The binder covered a largely helical surface of its target, a carboxymuconolactone decarboxylase family protein from Alloalcanivorax xenomutans. Aromatic and aliphatic side chains from the helices and an adjoining loop made up much of this surface, with charged residues among them.

The target sequence was: MPRVFSLIHRNPRLFWGWLCFASRLMPWGRLPAPVREKIILRVAWNCRSRYEWAQHLEIALRIGVRDDEIVATTLFEDSIEVEHDRLLMRACDQLLQCKLIDETTWEALSRSYSDKEMIELVMLTGHYEMIAGVLINSGIEVEPAIEDVIQAFFRRLS

The starting design, a 68-residue minibinder, was: MTEEELKELVMELIEKYDVPPEIEGAIAFIYVIKGLSGRLSEDKIEEDIEELIEEYKEFEEEEEEEEE

The two are predicted to dock like this:
Amino acid sequence: MPRVFSLIHRNPRLFWGWLCFASRLMPWGRLPAPVREKIILRVAWNCRSRYEWAQHLEIALRIGVRDDEIVATTLFEDSIEVEHDRLLMRACDQLLQCKLIDETTWEALSRSYSDKEMIELVMLTGHYEMIAGVLINSGIEVEPAIEDVIQAFFRRLS
Amino acid sequence: MTEEELKELVMELIEKYDVPPEIEGAIAFIYVIKGLSGRLSEDKIEEDIEELIEEYKEFEEEEEEEEE
Repeated sequence: MPRVFSLIHRNPRLFWGWLCFASRLMPWGRLPAPVREKIILRVAWNCRSRYEWAQHLEIALRIGVRDDEIVATTLFEDSIEVEHDRLLMRACDQLLQCKLIDETTWEALSRSYSDKEMIELVMLTGHYEMIAGVLINSGIEVEPAIEDVIQAFFRRLS
Repeated sequence: MTEEELKELVMELIEKYDVPPEIEGAIAFIYVIKGLSGRLSEDKIEEDIEELIEEYKEFEEEEEEEEE
């Protein structure tokens, strides 16, 4: 059991309610899994939640997100070469900083995503920002097995 | 297991164990995360899901008692 579940289970009302909602983002979300994980990685990076980042690094790798795609989620927007990923990261940054995705960015993303998917993108971003707050304030530490995943990832980048 | 295969497994587990509707999402989220993290043991699936259901039922009973 990931440590985050034991942590939040200390408040059972929130635990059961939280998981009911979270399941609509994963596994029953509409966003493609690679898109979902890139957004979560960007949120965790901006919030500086090492635990959230580590958990979703492992998940992203398991679903086939490439090392270069993961690295892109940590770059300044202008350094992200793939336009679609750049738009996703811009939207995520705008949501985290001011809660408003600008009209140009929204219109560009809407060419690839339905109204339902755009709502999900906004809610996913806010949800993982909220969870990052719980994780950071708890002092939760990354599980040892996931520390190995992190070390291997950074070794491959060297 | 792919995420799609894990979703299919979860649907089968929900039906097999008669999971309360209120926690179908919880079961789905927990098992898919464990599977994608490479930490899902098929040998322990039945024990783990029954324990989660029991934990929910105990929580539910405690809530009813507090409302009295």

All structures and outcomes described here were computed, and none was measured in an experiment. A script chose the mutations and made each mutant from the best design so far.

The first mutant combined E24D and F29L in the binder's second helix with F59Y in its third. E24 had only grazed the target's W28, whereas F29 had nestled among target residues F5, W18, L19, A22, S23 and M26, and F59 had lain against the target's P12, R13 and W16. This mutant was predicted to bind more weakly than the starting design. L29 no longer reached the target's W18 or S23, Y59 kept the same partners, and D24 brushed the target's R24. Leucine probably filled the hydrophobic site less completely, although its effect was not isolated.

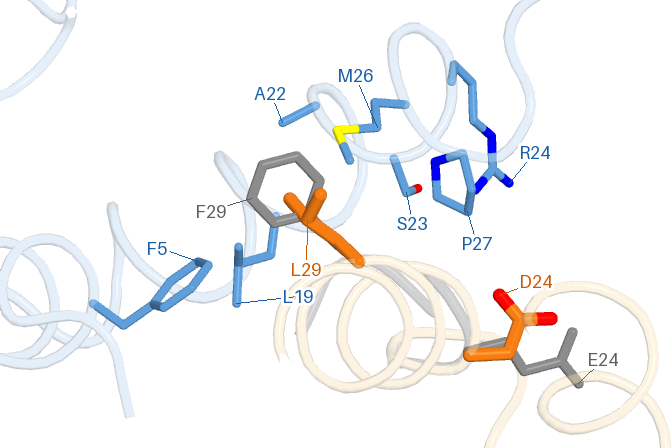
F29L and E24D are shown near target F5, L19, R24 and M26, with old side chains in gray, new ones in orange and target residues in blue. Only one of the repeated predictions is pictured each time, with dashes for its possible hydrogen bonds; the discussion ignores those that don't recur across predictions.

A28K, F29Y and L36F all fell in the second helix. Next to the enclosed F29, A28 had rested on the target's P27 and W28, and farther along L36 had met the target's I59 and I63. Together, the mutations greatly hindered predicted binding. The binder could not be placed reliably, so its new contacts were unknown. Each side chain had grown, which suggested crowding, and lysine also brought a charge to a nonpolar patch.

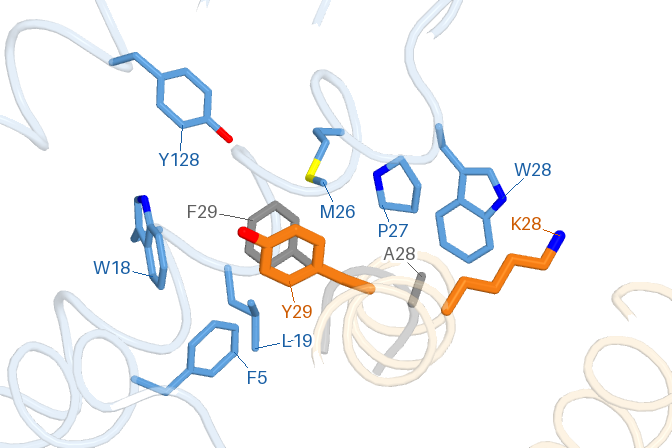
F29Y and A28K are shown with target F5, W18, P27 and W28.

I30N and Y56R replaced an isoleucine that had touched the target's F5 and L19 and a third-helix tyrosine that had leaned on the target's W16. Versus the starting design, this mutant was modelled to bind far worse. No dependable complex emerged, plausibly because an amide and a charged group were poor substitutes for side chains that had covered hydrophobic surface.

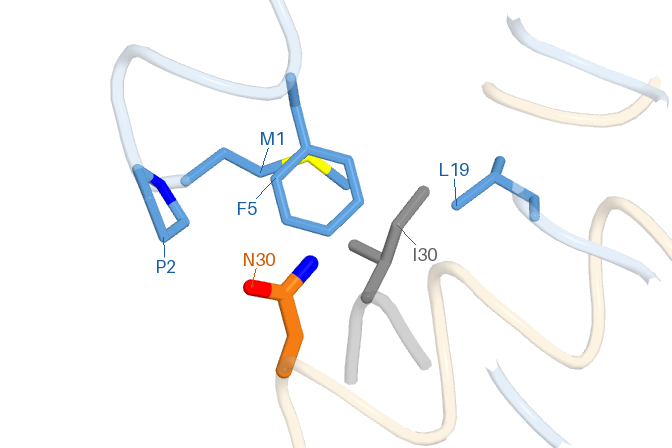
I30N is shown beside target M1, P2, F5 and L19.

The next mutant carried E24T, L36M and R39I. E24 had been marginal to the interface, L36 had contacted the target's I59 and I63, and the loop residue R39 had formed a salt bridge with the target's E58 while lying against its I146. The prediction for this variant was much poorer binding, with no well-defined arrangement of the two proteins. Isoleucine could not preserve the salt bridge, which may have contributed.

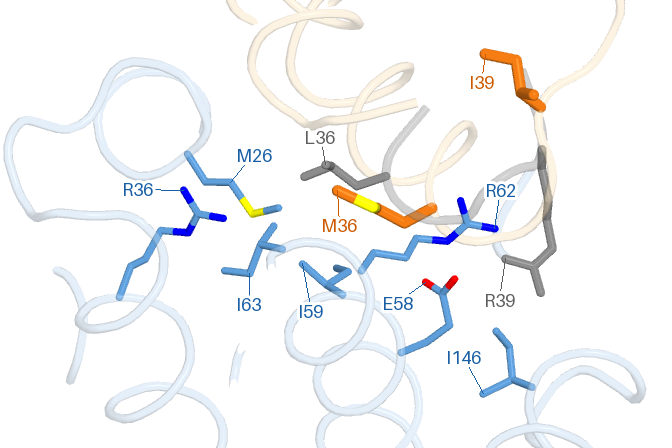
L36M and R39I are shown with target E58, I59, I63 and I146.

F59W and E63Q altered the third helix, where F59 had covered the target's P12, R13 and W16 and E63 had paired with that same arginine. Against the target, these mutations made for a worse predicted binder. W59 retained the contacts of phenylalanine, but Q63 found no stable partner. Loss of the salt bridge was a likely cost, though the larger ring may have added to it.

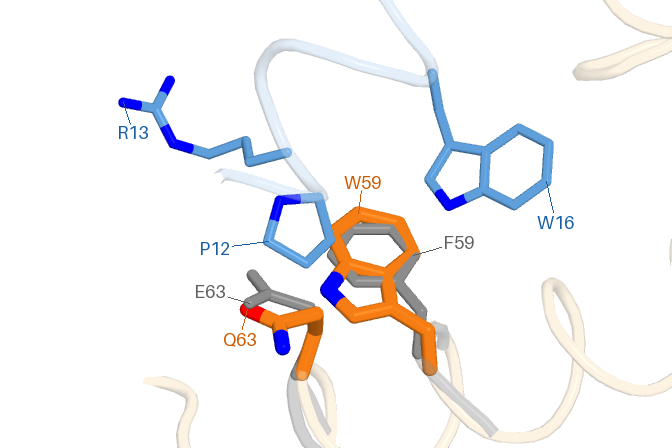
F59W and E63Q are shown against target P12, R13 and W16.

E24D, A26I and S37A were made in the second helix. A26 had sat against the target's W16 and L19, while E24 had skimmed the target's W28, and S37 its E58, I59 and R62. This mutant was expected to bind far more weakly than the starting design, and it yielded no trustworthy bound structure. A branched isoleucine may have been too bulky where the helix approached the target closely.

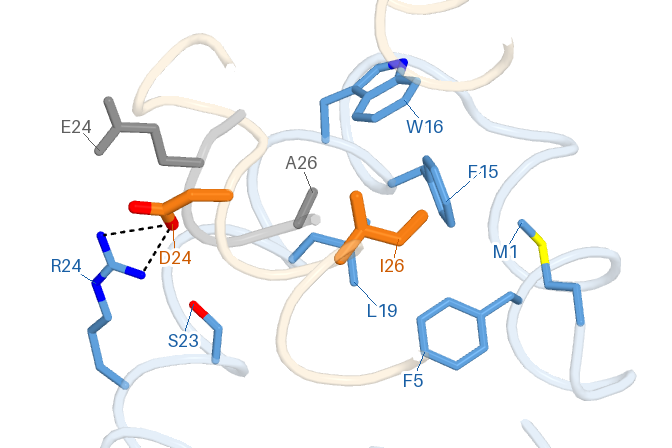
A26I and E24D are shown near target W16, L19, S23 and R24.

E24N, F59H and E63D changed the peripheral E24 along with the two residues that had gripped the target around R13. For this binder, the combination severely hindered computed binding and left its position on the target uncertain. Histidine is more polar than phenylalanine and aspartate is shorter than glutamate, so both the packing and the salt bridge may have suffered.

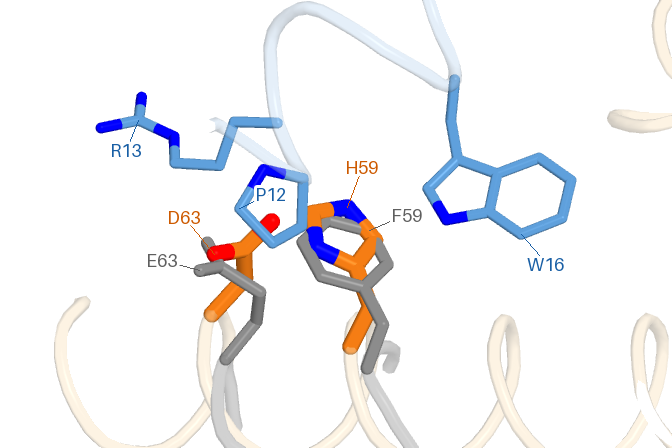
F59H and E63D are shown with target P12, R13 and W16.

G25F and K34Q changed two second-helix residues. G25 had made only glancing contact with the target's L19, S23 and W28, and K34 had had no steady partner. Versus the starting design, this mutant was predicted to bind better. F25 lay against the target's R24 and W28, while Q34 just reached its M1 and P2. The binder's K7 also gained a hydrogen bond to the backbone of target P27, although binder I14 lost its contact with target W28. The new ring probably covered surface that glycine had left open, but the mutations were not tested separately. Both were carried forward.

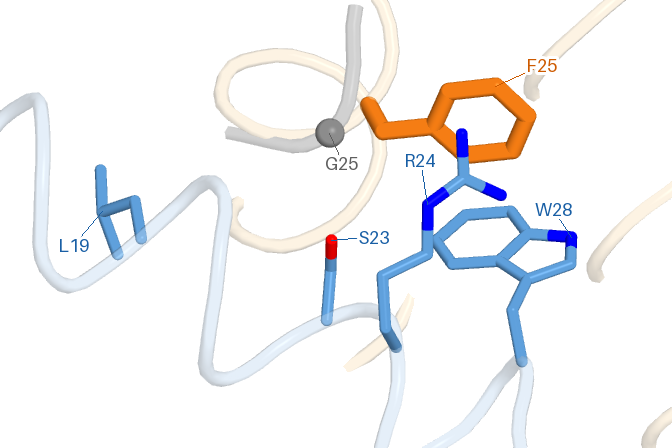
G25F is shown with target L19, S23, R24 and W28.

E24K, A26G and S37T were added to that design. In it, E24 had lacked a consistent contact, A26 had touched the target's W16, L19 and C20, and S37 had hydrogen-bonded to the target's E58. The result for this variant was better predicted binding. T37 packed against target E58, K24 remained free, and G26 only skirted the surface, while the binder's E22 and I23 settled onto the target's C20. The helix may have seated itself a little differently, but the contacts did not clearly explain the gain. All three mutations joined the best design so far.

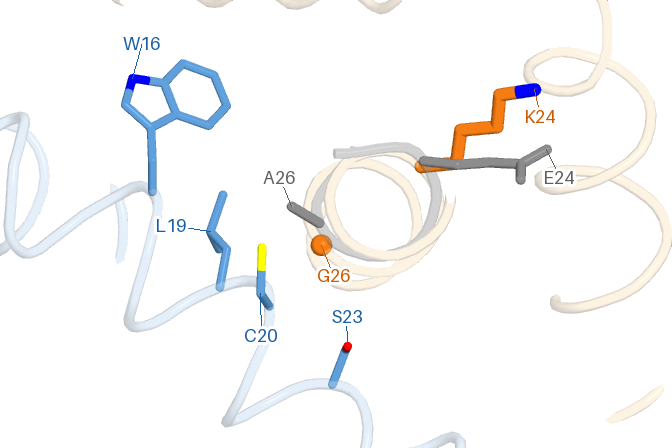
A26G and E24K are shown near target W16, L19, C20 and S23.

F29G, L36F and R39Q came next. F29 had filled the site around the target's F5, W18 and M26, L36 had touched the target's I59 and made a backbone hydrogen bond to its R62, and R39 had paired with its E58. These mutations made for a worse binder in the model. G29 scarcely reached the target's P27 and W28, and neither F36 nor Q39 held a contact. An emptied hydrophobic site and a missing salt bridge could each have contributed.

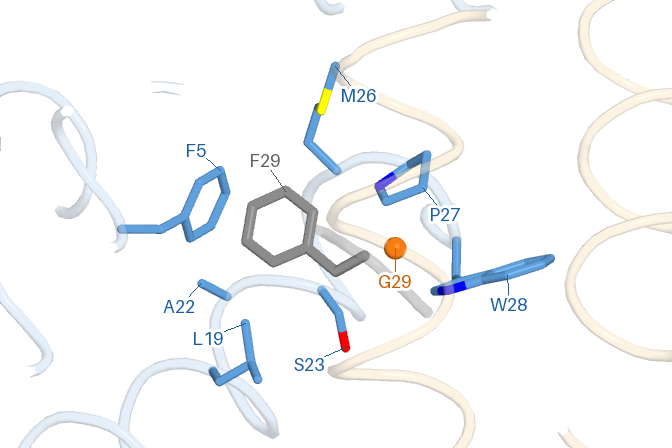
F29G is shown among target F5, L19, M26, P27 and W28.

I23V shortened a side chain that had rested on the target's C20, and F59E removed the ring that had covered the target's P12, R13 and W16. The double mutant was computed to bind more weakly than the best design so far. V23 nearly lost touch with target C20. E59 hydrogen-bonded to the target's H9 and W16, while the binder's E55 lost its own bond to that histidine. The new polar contacts apparently did not repay the lost nonpolar packing.

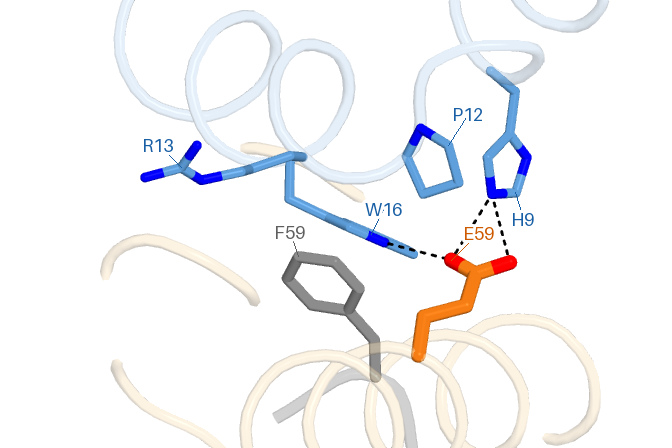
F59E is shown with target H9, P12, R13 and W16.

G26A restored alanine where glycine had lightly touched the target's L19, C20 and S23, and Q34A trimmed a side chain that had lain on the target's P2. For this binder, the pair was roughly neutral for predicted binding and was not kept. A26 packed against the target's L19 and C20, and A34 still reached its P2. Unless the two effects cancelled, either small residue suited position 26, and the glutamine amide at 34 was dispensable.

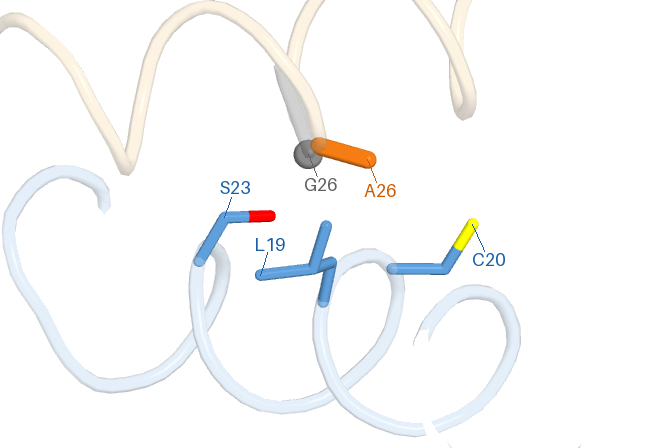
G26A is shown beside target L19, C20 and S23.

E22W, G26K and T37Y enlarged three residues of the second helix. E22 had contacted the target's C20, G26 had lain just off the same patch, and T37 had met the target's E58. Versus the best design so far, this mutant was predicted to bind far worse, and no credible placement was found. The added bulk may have held the helix away from the target, consistent with the earlier mutant containing A26I.

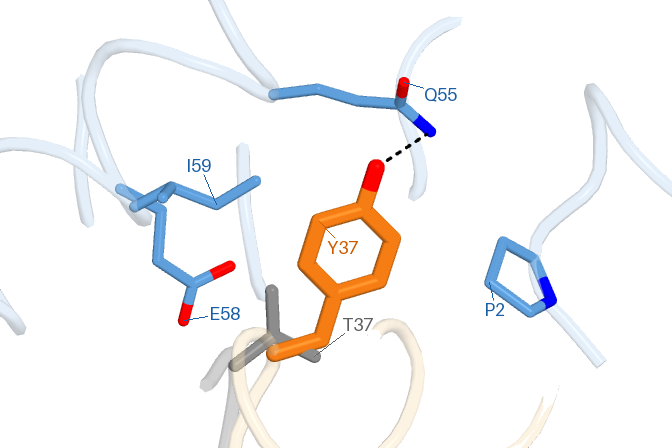
T37Y is shown with target P2, Q55, E58 and I59.

F29E, G35N and E63R replaced the ring in the target's hydrophobic site, a glycine whose backbone had hydrogen-bonded to the target's R62, and the acidic partner of the target's R13. The modelled outcome for this variant was weaker binding. E29 formed a hydrogen bond to the backbone of target S23 but gave up the target's W18, L19 and M26. N35 kept the backbone bond, and R63 made no lasting contact. Placing a carboxylate among nonpolar groups and setting arginine opposite arginine were both probably unfavorable.

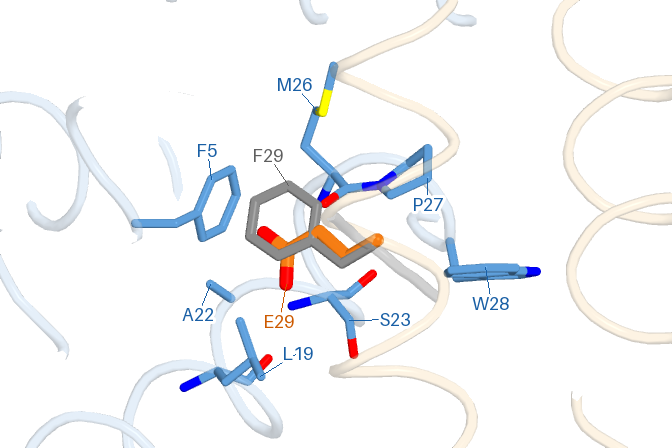
F29E is shown among target F5, A22, S23 and P27.

G35Q and F59W changed the glycine beside the target's R62 and the phenylalanine on its P12, R13 and W16. Against the target, they made for a worse predicted binder. Both new residues kept those contacts, though the binder's M1 lost its backbone hydrogen bond to target R62. The contacts explained little, since that bond had also disappeared in the neutral G26A and Q34A mutant.

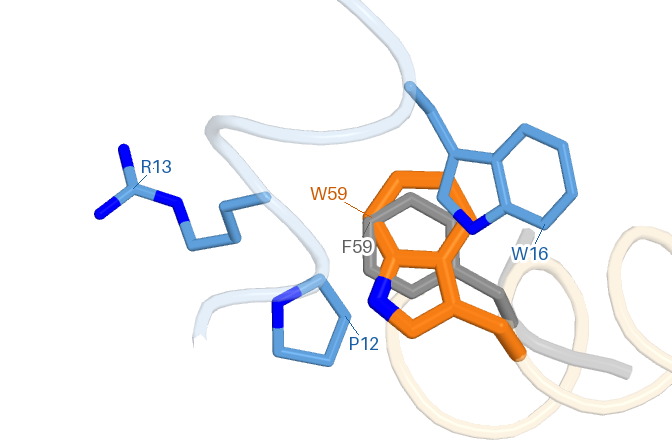
F59W is shown against target P12, R13 and W16.

I30W and L36V altered two aliphatic residues. I30 had fitted against the target's M1, F5 and L19, and L36 had engaged its I59 and R62. This mutant was expected to bind far more weakly than the best design so far. W30 exchanged the target's L19 for F15, V36 only grazed the target's R62, and the binder's M1 and G35 lost their backbone bonds to that arginine. Both replacements were hydrophobic, so the likely fault lay in size and shape.

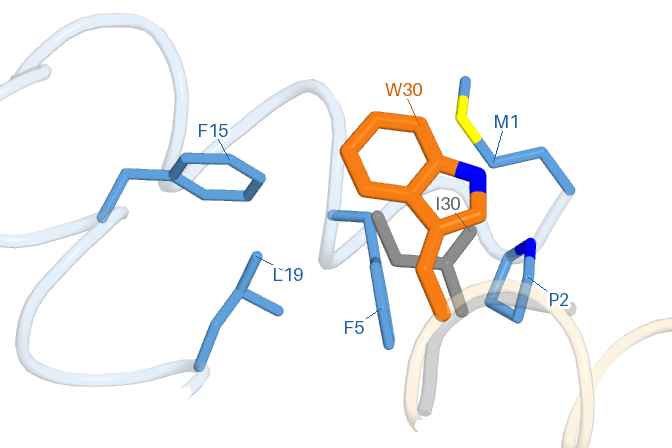
I30W is shown with target M1, F5, F15 and L19.

The best design overall carried E24K, G25F, A26G, K34Q and S37T. It was predicted to bind far better than the starting design, and its interface was modelled with confidence.

Its sequence was: MTEEELKELVMELIEKYDVPPEIKFGIAFIYVIQGLTGRLSEDKIEEDIEELIEEYKEFEEEEEEEEE

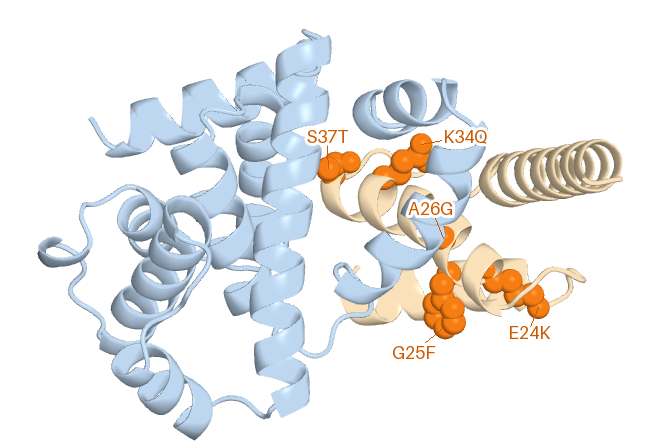
The final complex is shown with the target in pale blue, the binder in pale orange and the side chains that differ from the start as orange spheres.

The predictions favored a binder whose second helix presented a closely fitted hydrophobic face, although mutations always came in groups and preferences at single positions remained inferences. Binder F29 occupied the site around the target's F5, W18, L19 and M26, supported by isoleucines at 30 and 33, and binder F25 covered the target's R24 and W28. Glycine or alanine suited position 26, leucine at 36 met the target's I59, and threonine at 37 met its E58. On the third helix, Y56 and F59 covered the target's W16. Salt bridges from binder R39 to target E58 and from binder E63 to target R13 completed the arrangement.

The predictions disfavored mutants that put a large residue at binder position 26, exchanged the hydrophobic residues at 29, 30 or 59 for polar ones, or broke either salt bridge. Even mutants with conservative replacements at 29, 36 and 59 fared worse. The favored designs kept those side chains intact and added packing beside them.